# Substitutions in a nanobody against GldC

The target is gliding motility protein GldC from unclassified Candidatus Dadabacteria.

Target sequence: MSKKAEIKFTVELDEDNIPDAIYWEATEADFSGKKPCDSIMISIWDREERNALCIDLWTKSMEVGEMNAHFYLTMMKMAETYERATQNKELVKMIKDFAHNFAKKVDETFNS

Starting nanobody, numbered sequentially: EVQLVESGGGLVQAGGSLRLSCVASGISSYLIYVAWYRQPPGNERDWVATIVLGGTSAADSVKGRFTVSRDNAKNTLYLQMNSLEPEDTATYYCWDEDEAIWGQGTLVTVSS

All structures and binding effects described here are computed predictions rather than measurements.

## S28G

The binder's S28, in CDR1, has no lasting contact with the target. What is the predicted verdict on S28G?

Beneficial, and this mutant becomes the parent. G28 makes no lasting contact either, so contacts do not explain the gain. Glycine may let the loop adopt a more suitable shape.

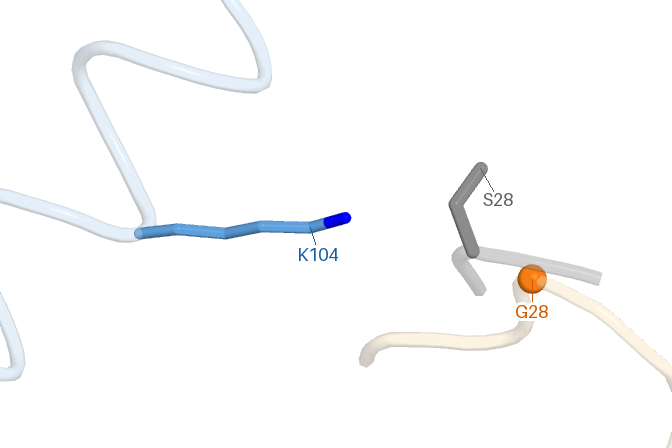
S28G near the target's K104, with the old side chain gray, the new one orange and target residues blue. These views use one predicted model apiece and draw its polar contacts as dashes; a bond that most other predictions lack is treated as absent in the text.

## V52M and D98N

V52 in CDR2 rests against the target's Y72 and L73, while D98 in CDR3 touches and hydrogen-bonds to that same tyrosine. Suppose someone claims that V52M with D98N binds better than the parent. Do you agree?

Disagree; it is predicted to bind far worse, and the parent stays. No reliable binding pose emerges. Methionine may crowd the interface, or the tyrosine may prefer a charged partner, but the effects cannot be separated.

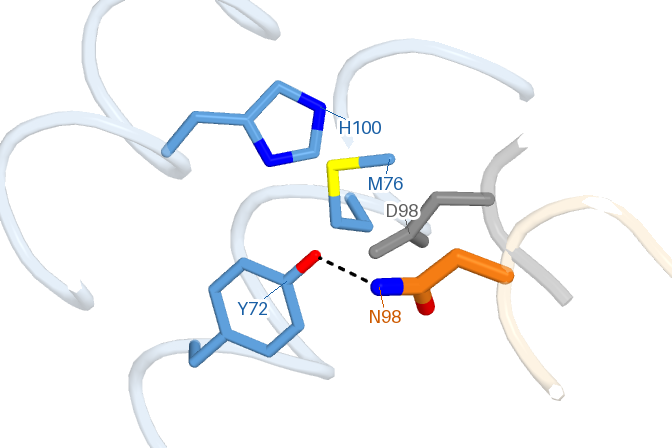
D98N with the target's Y72, M76 and H100.

## Y30Q and L53S

Y30 in CDR1 lies against the target's K104 and hydrogen-bonds to its D107. L53 in CDR2 nestles among the target's N68, Y72 and A103. Do Y30Q and L53S compromise binding?

Yes, predicted binding is severely compromised, and both are dropped. The complex cannot be modelled with confidence. A small, polar serine plausibly leaves the leucine's largely hydrophobic site unfilled, though Q30 may contribute.

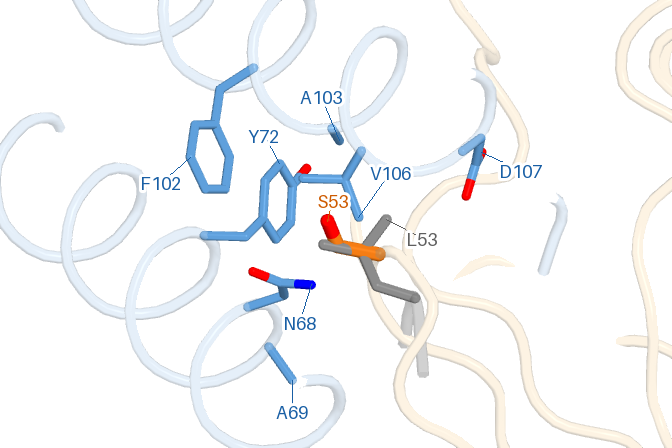
L53S with the target's N68, Y72, A103 and V106.

## Y30S and L53F

Here Y30 gives up its ring beside the target's K104 and D107, while L53 gains one beside the target's N68, Y72 and A103. What is the verdict on Y30S with L53F?

Strongly detrimental in the prediction, so the parent is kept. Again there is no dependable pose. Phenylalanine is hydrophobic but may be too broad for the site, although S30 could share the blame.

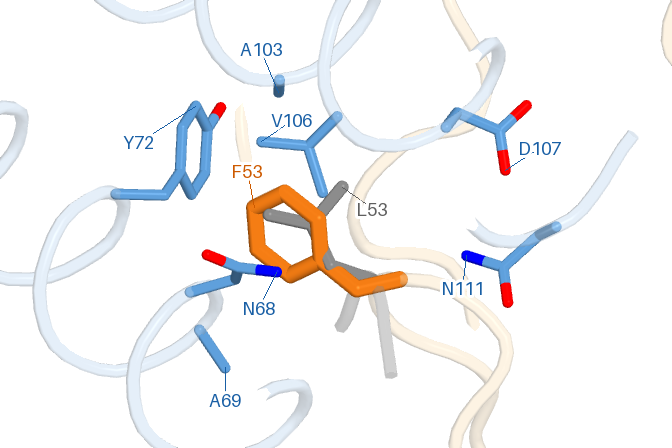
L53F with the target's N68, Y72, A103 and V106.

## I32F

I32 in CDR1 sits against the target's Y72, H100 and A103. Would you agree that the I32F mutant is a better binder than the parent?

Disagree; it is expected to bind worse and is set aside. F32 keeps those neighbors and reaches the target's K104, but the binder's Y30 loses its hydrogen bond to D107. The added contact may not repay that disturbance.

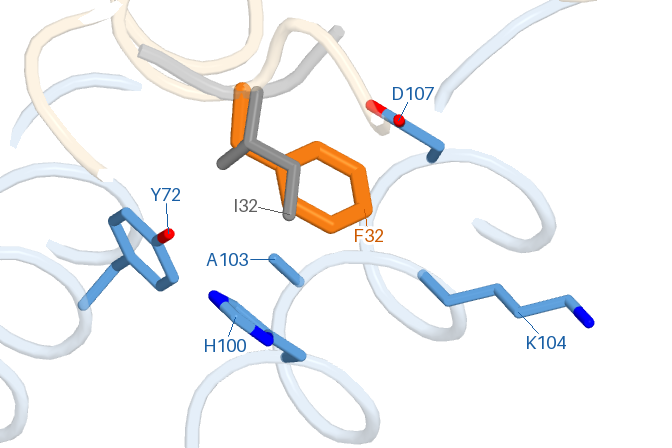
I32F with the target's Y72, H100, A103 and K104.

## I32F and G55V

The same substitution beside the target's Y72, H100 and A103 now accompanies one at G55, a CDR2 residue that only grazes the target's G65 and A69. Does I32F with G55V compromise binding?

It doesn't; it strengthens predicted binding, giving a new parent. F32 again reaches the target's K104, and V55 settles against its E66 and A69. The binder's L53 leaves N68 and gains a backbone hydrogen bond to the target's N111, while the binder's Y30 and framework N72 lose their hydrogen bonds to D107. Comparison with I32F alone credits G55V, probably because valine covers helix surface that glycine leaves bare.

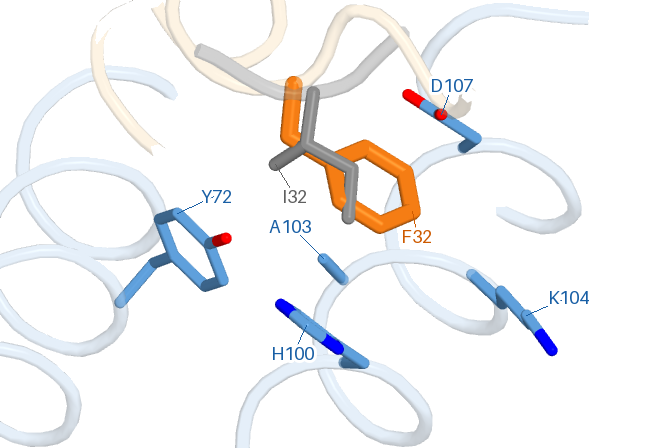
I32F with the target's Y72, H100, A103 and K104.

## F32I and L53Y

F32 touches the target's Y72, H100, A103 and K104. L53 shares Y72 and A103, and its backbone bonds to the target's N111. How would you judge F32I with L53Y?

Highly detrimental to predicted binding; neither is retained. No convincing pose is found. Since earlier parents accommodate I32, the likelier cause is Y53, echoing the result with a phenylalanine ring there.

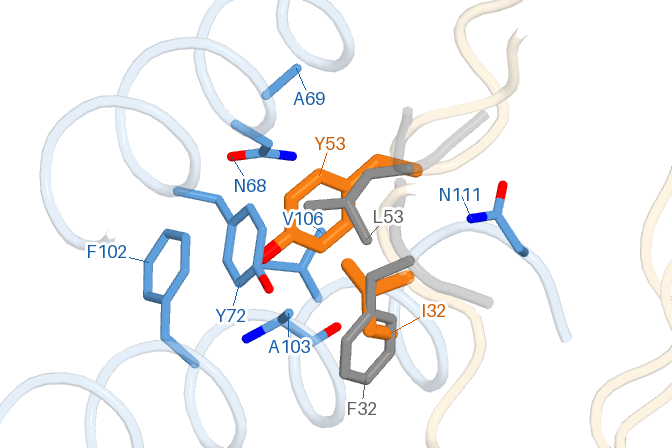
L53Y and F32I with the target's N68, Y72, A103 and V106.

## V52T and D98W

V52 now contacts the target's A69 and L73, and D98 still hydrogen-bonds to its Y72. The claim is that V52T with D98W improves on the parent. Agree or disagree?

Disagree; modelled binding is worse, and the parent stands. T52 keeps valine's contacts, and W98 keeps the hydrogen bond while spreading onto the target's L73, M76 and K77. However, F32 shifts from the target's H100 toward D107, and L53 loses its bond to N111. The bulky indole may push the binder out of position.

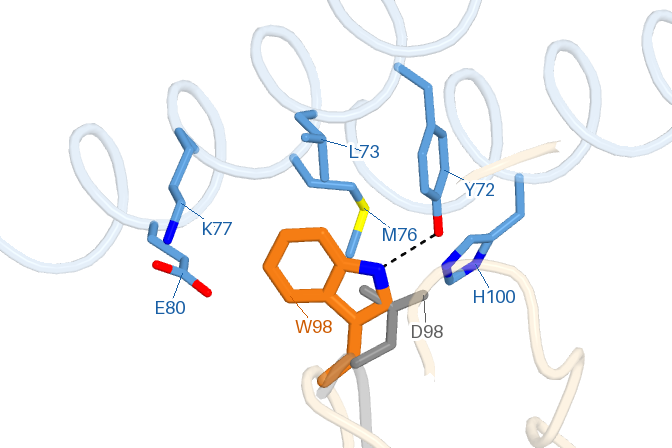
D98W with the target's Y72, L73, M76 and K77.

## F32D

The ring of F32 lies across the target's Y72, H100, A103 and K104. Does F32D compromise binding?

Yes, predicted binding suffers, so F32 stays. D32 hydrogen-bonds to the target's H100, but both it and Y30 lose their packing with K104, and the L53 bond to N111 disappears. A new hydrogen bond probably cannot offset placing a charge against the target's Y72 and A103.

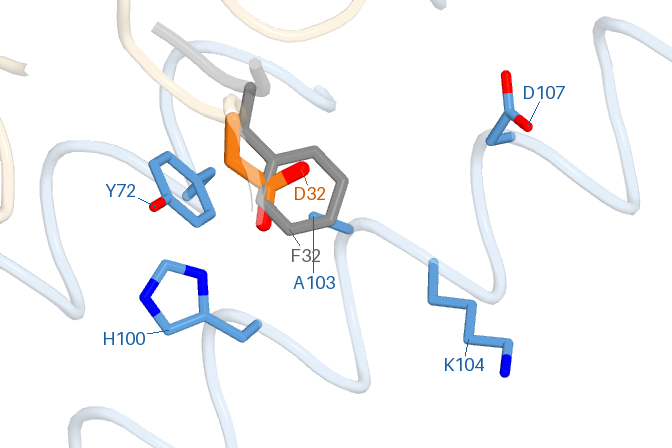
F32D with the target's Y72, H100, A103 and K104.

## Y30L and D98Y

In this parent, Y30 touches and hydrogen-bonds to the target's K104, as D98 does with its Y72. What is the verdict on Y30L with D98Y?

Detrimental, by prediction, and both are discarded. L30 still touches the lysine but cannot hydrogen-bond through its side chain. Y98 turns toward the target's K96 and H100 and bonds to its D97. F32 also leaves the target's Y72, so weaker engagement of that tyrosine may be the cost.

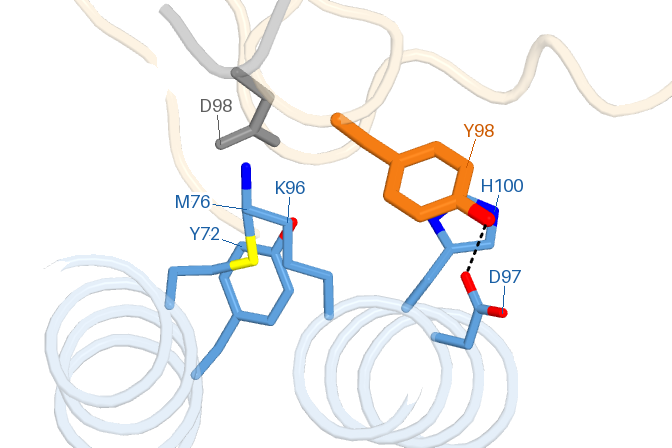
D98Y with the target's Y72, K96, D97 and H100.

## G54E and D98W

G54 in CDR2 only brushes the target's N111, while D98 holds its Y72. Do you agree that G54E with D98W outperforms the parent?

Disagree; it is computed to bind worse, leaving the parent unchanged. E54 touches the target's G65 and F110 and hydrogen-bonds to the G65 backbone. W98 keeps the Y72 bond and reaches the target's L73 and M76. As in the other W98 mutant, F32 loses H100 and L53 loses N111, which casts suspicion on tryptophan without isolating it.

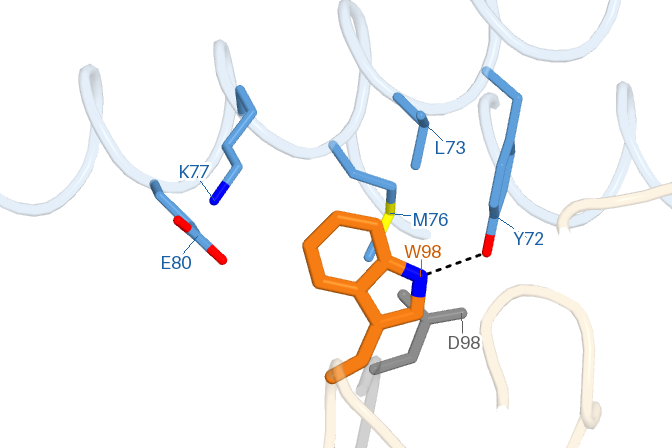
D98W with the target's Y72, L73 and M76.

## Y30N and Y33E

Y30 engages the target's K104, and Y33, also in CDR1, leans on its L73. Do Y30N and Y33E compromise binding?

No, predicted binding is intact, though with no clear gain the parent stays. N30 has no persistent contact, E33 still touches the target's L73, and L53 picks up its V106. Neither binder tyrosine appears essential.

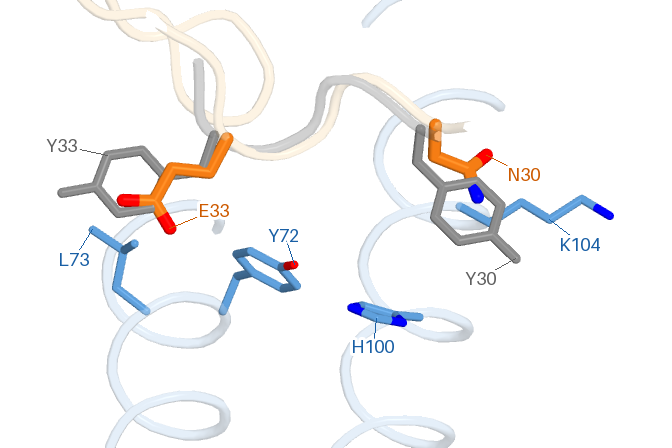
Y33E and Y30N with the target's Y72, L73, H100 and K104.

## V55T and D98P

V55 covers the target's E66 and A69, and D98 hydrogen-bonds to its Y72. How would you judge V55T with D98P?

Very detrimental in the model, so both are rejected. T55 trades valine's packing for hydrogen bonds to the target's backbone at G65 and E66. P98 loses the Y72 bond and only skims the surface. Weakening two separate footholds may explain the large drop, and proline could also distort CDR3.

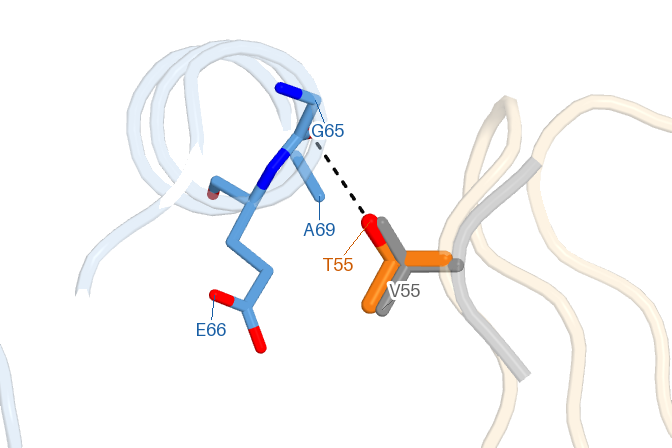
V55T with the target's G65, E66 and A69.

## L53I

L53 lies against the target's Y72 and A103, with its backbone bonded to N111. Is it fair to claim that L53I makes a better binder?

No; it is predicted to be about equal, and leucine is kept. I53 preserves the packing without the N111 bond, while the binder's N72 regains its hydrogen bond to the target's D107. A branched hydrophobic side chain of this size seems sufficient.

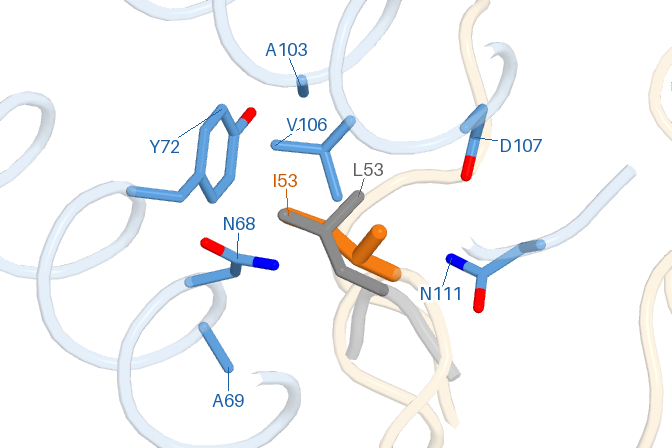
L53I with the target's Y72, A103, V106 and N111.

## F32Y and Y33S

F32 meets the target's Y72, H100, A103 and K104, and Y33 meets its L73. Does F32Y with Y33S compromise binding?

No, expected binding is about the same, and the parent remains. Y32 keeps those contacts except K104, while S33 makes only glancing contact with the target's Y72 and L73. The retained ring probably does much the same job, and bulk at 33 again looks dispensable.

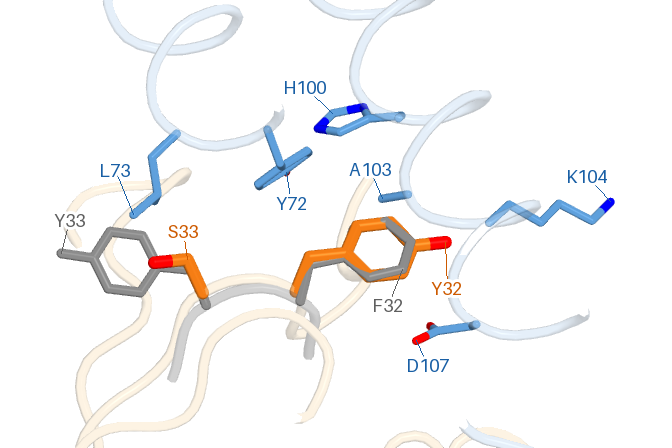
F32Y and Y33S with the target's Y72, L73, H100 and A103.

## Y30H and Y33N

Y30 touches and hydrogen-bonds to the target's K104, while Y33 rests on its L73. What is the verdict on Y30H with Y33N?

Beneficial for predicted binding, making this the parent. H30 moves against the target's H100, N33 keeps L73, and L53 adds the target's V106. The V106 contact also appears in the neutral Y30N and Y33E mutant, so the histidine pairing may be the difference, but neither substitution is tested alone.

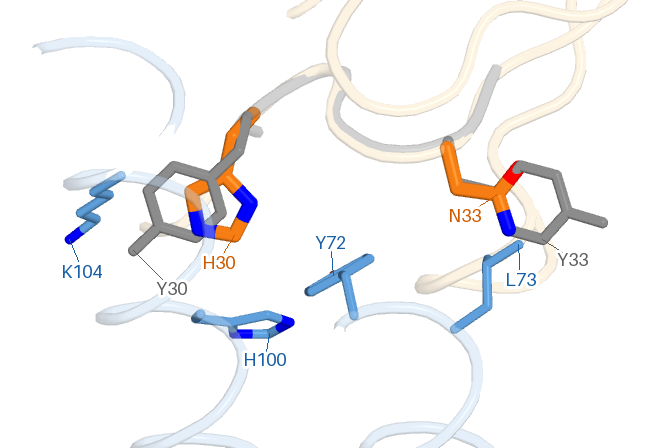
Y30H and Y33N with the target's Y72, L73, H100 and K104.

## N33W and L53M

N33 touches the target's L73. L53 fits among its Y72, A103 and V106 and bonds to N111 through the backbone. Would you agree that N33W with L53M binds better than the parent?

Disagree; the prediction is worse, and both are dropped. W33 finds no partner beyond L73. M53 adds the target's A69 but lacks the N111 bond. Flexible methionine may fit less snugly than leucine, or tryptophan's bulk may be unwelcome.

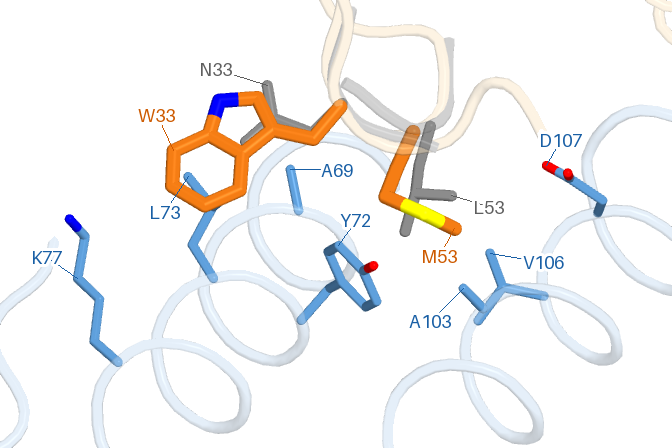
L53M and N33W with the target's Y72, L73, A103 and V106.

## The best design

The best design carries S28G, Y30H, I32F, Y33N and G55V. It is predicted to bind far better than the start, with moderate confidence in the modelled interface.

Final sequence: EVQLVESGGGLVQAGGSLRLSCVASGIGSHLFNVAWYRQPPGNERDWVATIVLGVTSAADSVKGRFTVSRDNAKNTLYLQMNSLEPEDTATYYCWDEDEAIWGQGTLVTVSS

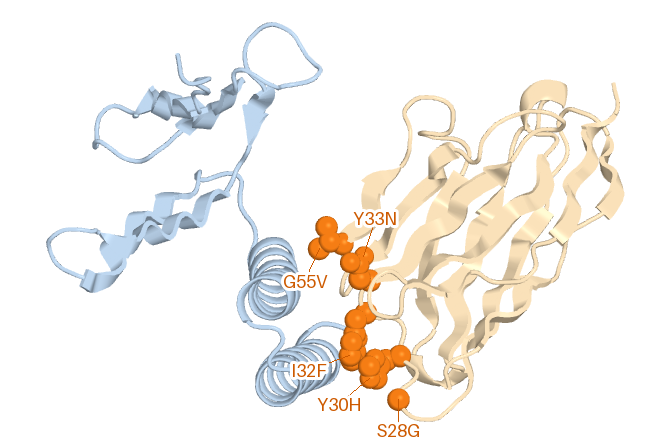
The final complex, with the target pale blue, the binder pale orange and side chains that differ from the start as orange spheres.

## What the predictions favor

The predictions favor a binder that surrounds the target's Y72 and covers the neighboring helix surfaces. Binder position 53 suits leucine or isoleucine against the target's Y72 and A103. Position 32 suits a hydrophobic or aromatic side chain beside the target's H100, although phenylalanine comes out ahead only when paired with V55. That valine supplies compact nonpolar cover for the target's E66 and A69, as V52 does for its A69 and L73.

Among polar contacts, the best design keeps D98 hydrogen-bonded to the target's Y72, and framework R70, never varied, in a salt bridge with its D107. Positions 30 and 33 are more permissive, with histidine and asparagine the favored pair, and glycine is preferred to serine at 28.

The predictions discourage aspartate at 32. They also discourage rings or serine at 53 and replacing D98, though that evidence comes from paired substitutions. Extra bulk is no guarantee, since larger side chains repeatedly add contacts while predicted binding falls.